Scientist: A tyrosine set in a loop full of acidic residues stands out on this target, a DUF4242 domain-containing protein from Pseudomonadota. The target sequence is: MPTLYYVQGFRAKGRKLEPDVPQAKKTAEAAIAAAERIALTRAGVWAYSADVDVEADTYDEPKVLFSAGTLPEGLLG

The starting binder, a nanobody, is: QLQLVESGGGLVQAGGSLRLSCTASGRSDIMGWFRQGPGKEREFVALIVVEVDVTYYADSVKGRFTISRDNAKNTLYLQMNSLKSEDTAVYYCAAIQLPILRRGISRYWGKGTRVTVSS

How do they meet?

Colleague: That tyrosine is target Y59, numbering each chain sequentially rather than by an antibody scheme. Binder I105 rests against it, and binder R107 forms a salt bridge with target D57 nearby. Binder I30, L98 and L101 cover target L4, Y6 and F10 on the strands. All structures here are computed, and each substitution's effect is inferred from those predictions rather than measured.

Scientist: Does binding survive V52->G and I96->W intact?

Colleague: Yes, it is predicted to stay about the same. Glycine gives up binder V52's packing against target A24, K25 and K26, and binder E51 loses its hydrogen bond to target A24. The larger binder W96 reaches target V54, which may compensate. The starting sequence remains the working design, the one each substitution builds on.

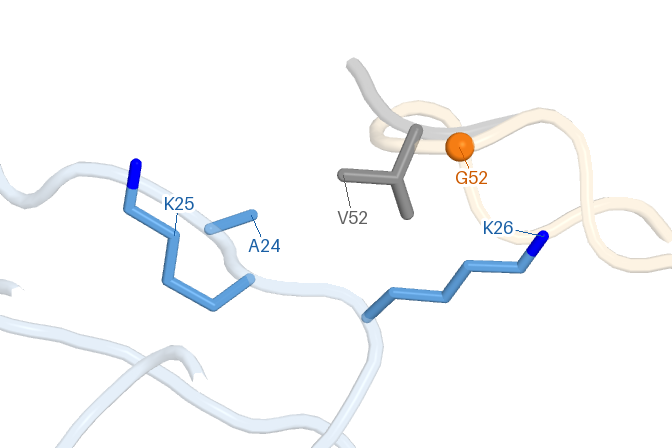
Binder V52->G near target A24, K25 and K26, with the old side chain gray, the new one orange and target residues blue. Throughout, dashed lines are the polar contacts of just the one model drawn; the text goes by what most predictions agree on, which may be fewer bonds.

Scientist: What is the verdict on L47->W with G104->M: tighter, looser or the same?

Colleague: About the same, as modelled. Binder W47 keeps leucine's contact with target V54 but loses target P2, and binder M104 finds no steady partner. Small gains and losses elsewhere seem to cancel, and neither substitution is kept.

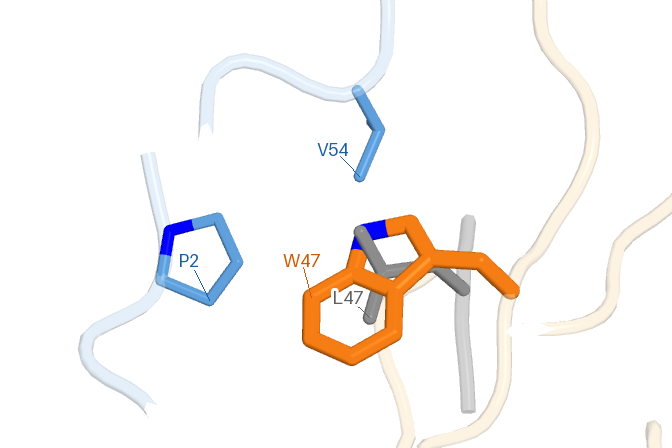
Binder L47->W beside target P2 and V54.

Scientist: Are L101->I and R102->S likely to make the binder stickier?

Colleague: No, predicted binding is essentially unchanged, so the working design stands. Binder position 101 stays hydrophobic and trades target F10 for P19. Binder R102 only grazes target E61 and P62, so serine probably has little to lose by making no steady contact.

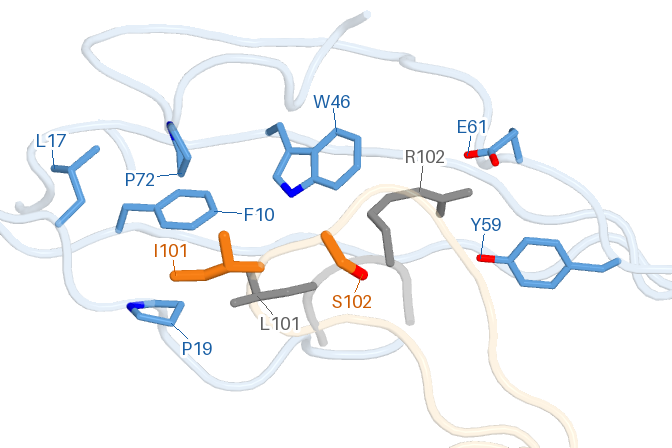
Binder L101->I and R102->S with target F10, P19 and E61.

Scientist: Suppose I claim that R102->G with G104->D gives a better binder. Do you agree?

Colleague: I agree, it is predicted to bind better, and it becomes the working design. Binder G102 hydrogen-bonds through its backbone to target Y59, while binder R103 gains packing and backbone hydrogen bonding with that tyrosine. Binder D104 merely brushes target D57 and T58. Glycine's flexibility may let the loop settle closer, though the two substitutions' effects cannot be separated.

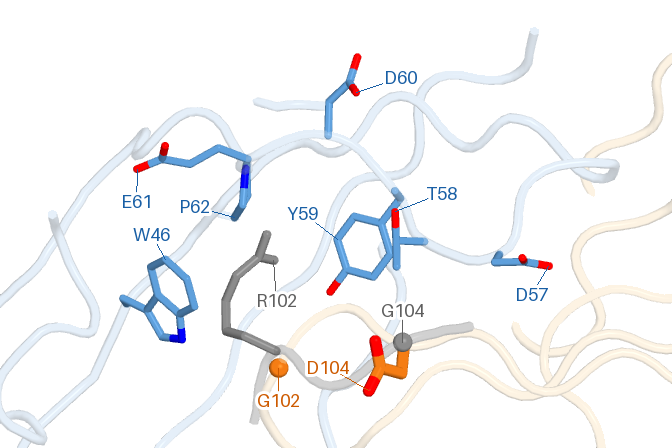
Binder R102->G and G104->D along the target loop from D57 to P62.

Scientist: V49->I with D104->G: good idea or bad idea for binding?

Colleague: Bad idea here, as predicted binding drops and the pair is set aside. Binder I49 packs against target L4, which valine only skims, and binder G104 lightly touches target Y59. But the pose shifts, and binder F34, I96 and L98 lose target E55, V54 and Y59, respectively. Those losses may outweigh the gains, which include a salt bridge from binder R103 to target E61.

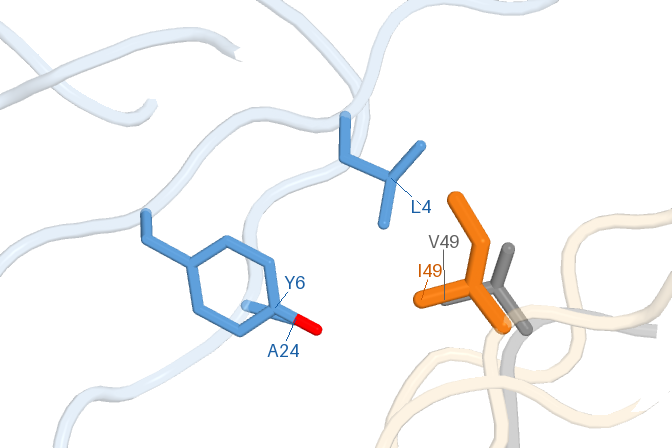
Binder V49->I near target L4, Y6 and A24.

Scientist: Does binding hold up under I96->Y and I100->F?

Colleague: No, it weakens in the prediction, and neither is kept. Binder position 96 moves from target V54 to Y59. Binder F100 still meets target P19 and P22, but loses target V21 and the backbone hydrogen bond to target Q8. Binder R103 also loses its hydrogen bonds to target Y59, suggesting that the bulkier rings unsettle the loop.

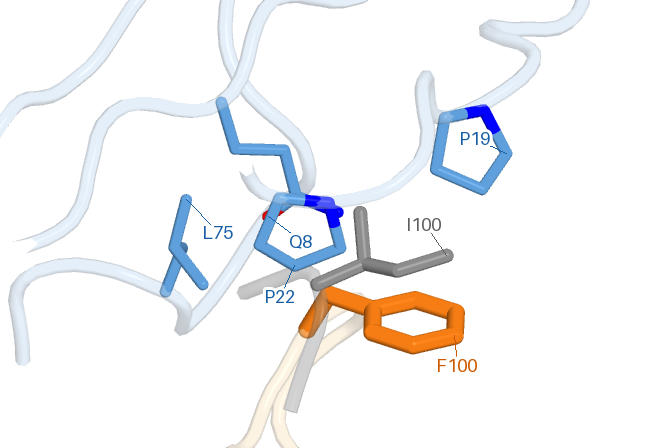
Binder I100->F near target Q8, P19 and P22, with the old binder laid onto the new pose.

Scientist: Tighter, looser or the same with I100->L and R103->L?

Colleague: Looser, by prediction, so the working design stays. Binder L100 keeps the bond to target Q8 but slips off target P22. Binder L103 still lies against target Y59 but lacks arginine's hydrogen bonds to it, and binder G102 loses its bond too. Greasy contact seems a poor replacement for that polar network.

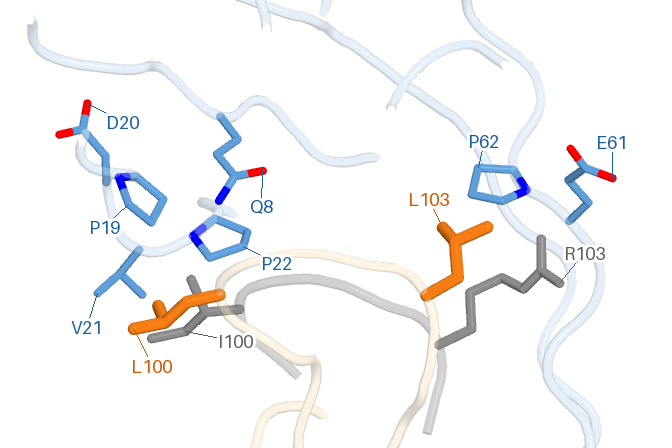
Binder I100->L and R103->L with target Q8, P19, P22, E61 and P62.

Scientist: Would I105->K and R107->K make it stickier?

Colleague: No, it is expected to be less sticky, and the pair is dropped. Binder R107 hydrogen-bonds to the backbone of target V54, E55 and A56 and pairs with target D57, whereas lysine there hardly touches the loop. Binder K105 keeps target Y59 but loses isoleucine's hold on target D57 and T58. Positive charge alone seems insufficient, perhaps because arginine's broad tip can bond in more directions.

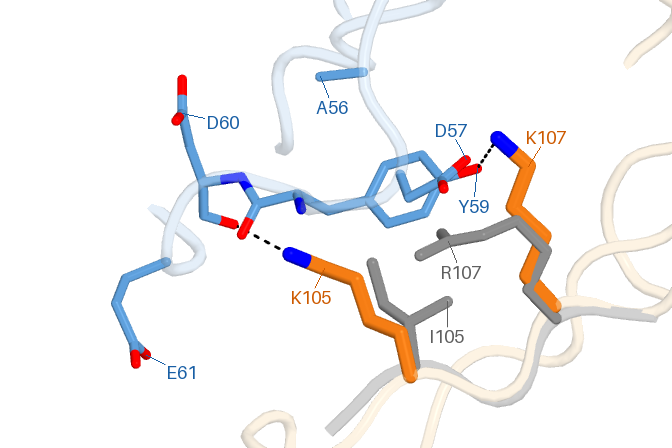
Binder R107->K and I105->K near target A56, D57 and Y59, with the old binder laid onto the new pose.

Scientist: Say I claim that I96->M with R107->Q beats the working design. Agree or disagree?

Colleague: Disagree, it is modelled to bind worse and is not kept. Binder M96 moves from target V54 to target V52. Neutral binder Q107 rests on target D57 without the salt bridge or backbone hydrogen bonds. This again suggests that arginine matters there, although neither replacement comes alone.

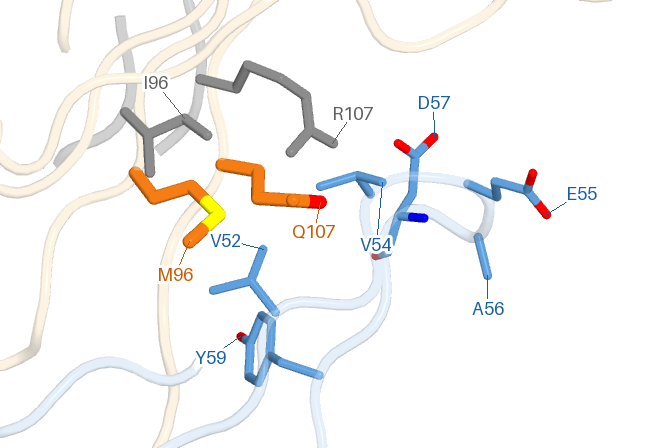
Binder R107->Q and I96->M with target V52, V54, E55, A56 and D57.

Scientist: How about P99->H with I105->K, good idea or bad?

Colleague: Good idea, with a large rise in predicted affinity, and this becomes the working design. Binder K105 trades isoleucine's backbone pairing with target D57 for hydrogen bonds to the backbone of target D53, A56 and T58. An amine suits this acidic loop and its carbonyl oxygens. Binder D29 gains a hydrogen bond to target Y6, though binder I100 leaves target Q8 and P19.

Binder H99 has no steady contact, where proline grazes target P22 and Y59. Since I105->K fares worse alongside R107->K, the lysine may need binder R107 intact, a loop freed of proline, or both.

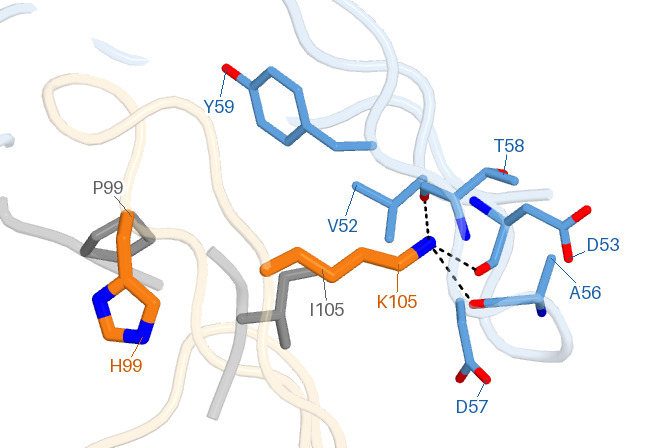
Binder I105->K and P99->H with target D53, A56, D57, T58 and Y59.

Scientist: Does binding survive V49->I and D104->G on this working design?

Colleague: Yes, and it is predicted to improve, so both are carried forward. Binder position 49 packs against target L4 before and after, position 104 still only brushes target Y59, and binder L47 loses target V54. Those contacts don't explain the gain. The same pair hurts before P99->H and I105->K are present, so its effect depends on the surrounding sequence.

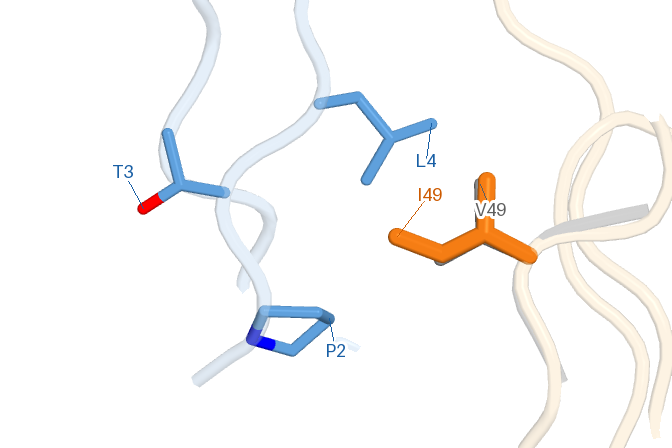
Binder V49->I beside target P2, T3 and L4.

Scientist: Your verdict on D29->N with G104->A: tighter, looser or the same?

Colleague: The same, or nearly, in the prediction, and neither is adopted. Binder N29 keeps the hydrogen bond to target Y6, which apparently needs no negative charge. Binder A104, like glycine, only skims target Y59.

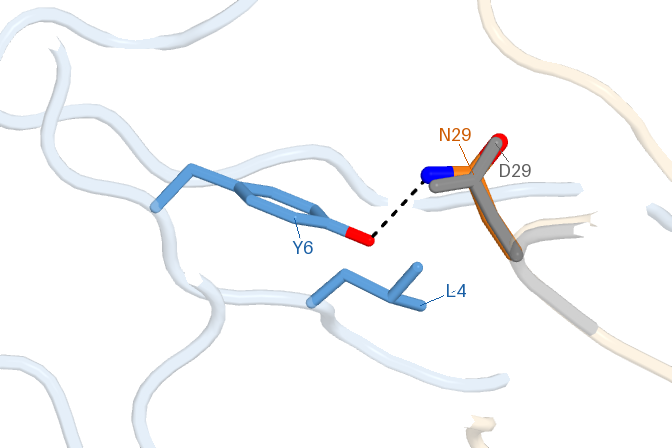
Binder D29->N near target L4 and Y6.

Scientist: Is a design with S28->A and D53->G likely to be stickier?

Colleague: No, it is predicted to be far less sticky and is discarded. Neither binder position has a steady target contact before or after, so direct contacts don't explain it. Elsewhere, binder I100 loses target W46 and Y48, and binder R103 loses its packing on target Y59. One or both original residues may help shape the binder's loops.

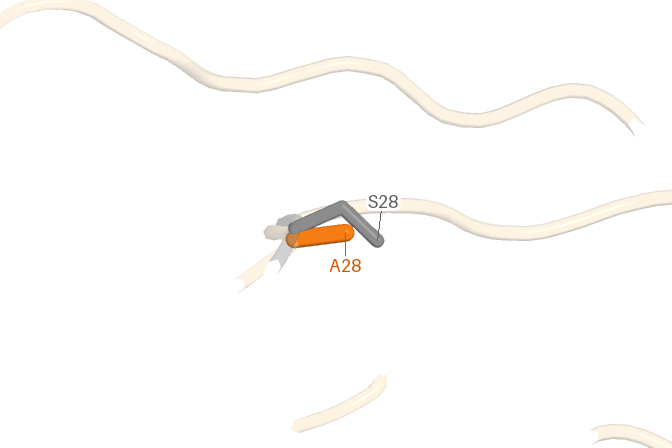
Binder S28->A, with no target residue close enough to be drawn.

Scientist: My claim is that I96->Y with L101->H makes a better binder. Do you agree?

Colleague: I disagree, computed binding is worse, and the working design stands. Binder Y96 keeps target V52 but again swaps target V54 for Y59. Binder H101 leaves leucine's hydrophobic patch, target F10 and P19, to hydrogen-bond with the backbone of target G74 and L75. The new polar bonds apparently do not repay the lost packing.

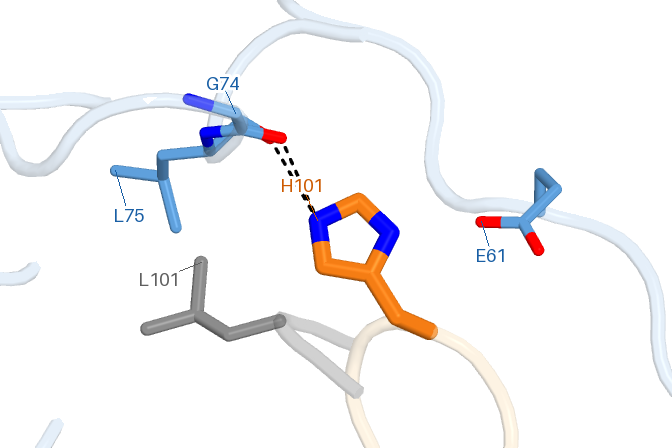
Binder L101->H near target E61, G74 and L75, with the old binder laid onto the new pose.

Scientist: E51->K with V54->G: good idea or bad?

Colleague: Bad idea, as predicted binding drops sharply, and neither is kept. Binder K51 still touches target A24 but loses glutamate's hydrogen bond to its backbone and the packing on target Q23. Binder G54 has no side chain to lay against target K26. Lysine's side chain cannot accept a hydrogen bond as glutamate's can, and target K25 and K26 may also repel it.

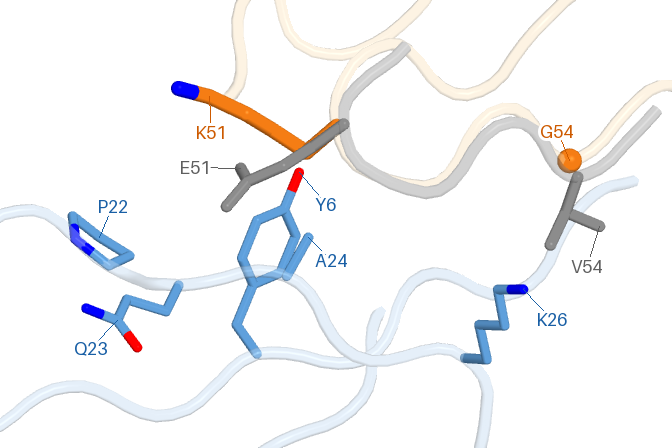
Binder E51->K and V54->G with target Q23, A24 and K26.

Scientist: Does binding come through L101->N and G104->L intact?

Colleague: No, it is predicted to weaken greatly, so the working design stays. Binder N101 loses target F10 and P19, and binder L104 finds no steady partner. The pose shifts, and the bond from binder D29 to target Y6 goes. With isoleucine tolerated and histidine in a losing design, binder position 101 seems to need a hydrophobic side chain, though L104 may share the blame.

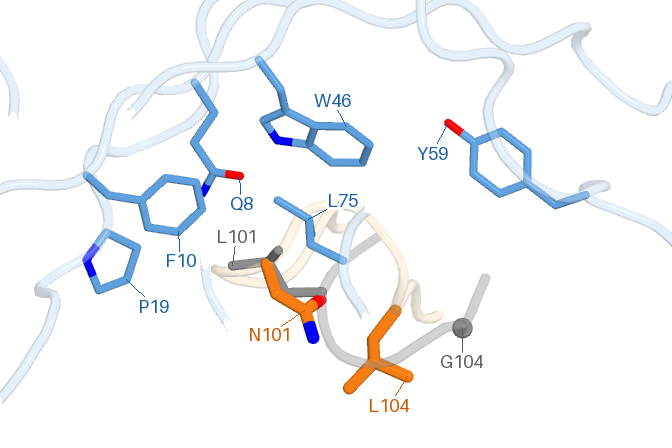
Binder L101->N and G104->L with target F10, P19 and Y59.

Scientist: Tighter, looser or the same with D29->Y and I49->F?

Colleague: Far looser, as predicted, and the pair is rejected. In the working design, binder D29 bonds to target Y6 and binder I49 sits against target L4. The variant cannot be placed reliably on the target, so its contacts are unknown. The large rings might crowd that strand, but that is a guess.

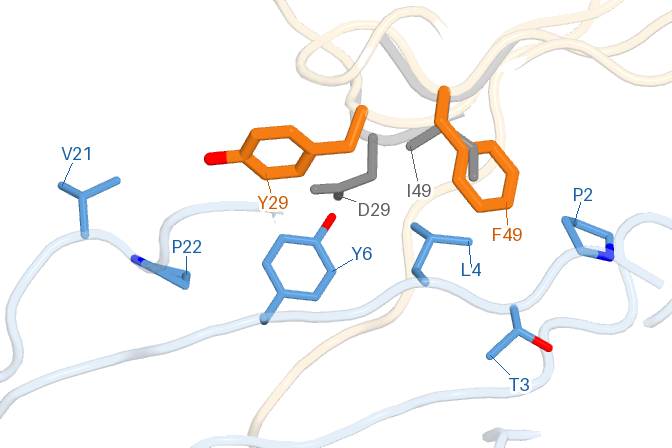
Binder I49->F and D29->Y near target L4 and Y6, with the variant laid onto the earlier design's pose.

Scientist: Which design comes out best overall?

Colleague: The one carrying V49->I, P99->H, R102->G and I105->K, with binder position 104 back at glycine. It is predicted to bind far better than the start, and its interface is modelled with confidence. Its sequence is: QLQLVESGGGLVQAGGSLRLSCTASGRSDIMGWFRQGPGKEREFVALIIVEVDVTYYADSVKGRFTISRDNAKNTLYLQMNSLKSEDTAVYYCAAIQLHILGRGKSRYWGKGTRVTVSS

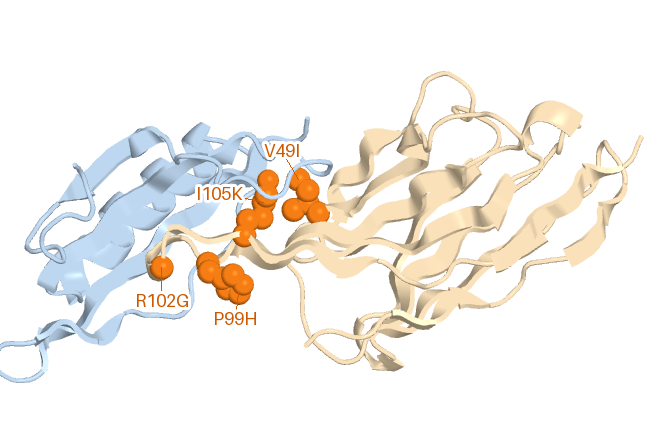
The whole final complex, with the target pale blue, the binder pale orange and the side chains that differ from the start as orange spheres.

Scientist: So what does this target want from a binder?

Colleague: The predictions favor positively charged hydrogen-bond donors at the acidic loop. Binder K105 and R107 grip its backbone and pair with target D60 and D57, respectively, while binder R103, next to flexible G102, lies on target Y59 and pairs with target E61.

They also favor aliphatic side chains on the hydrophobic surfaces: binder I30 and I49 on target L4, binder I96 on target V52 and V54, binder I100 on target W46 and Y48, and binder L101 on target F10 and P19. Hydrogen-bond acceptors suit binder positions 29 and 51, facing target Y6 and the backbone of target A24.

Because the substitutions come in pairs, blame is tentative, but the predictions disfavor replacing binder R103 or R107, making position 101 polar, combining lysine at 51 with glycine at 54, or putting aromatic rings at both 29 and 49. They also favor keeping binder S28 and D53, even though neither steadily touches the target.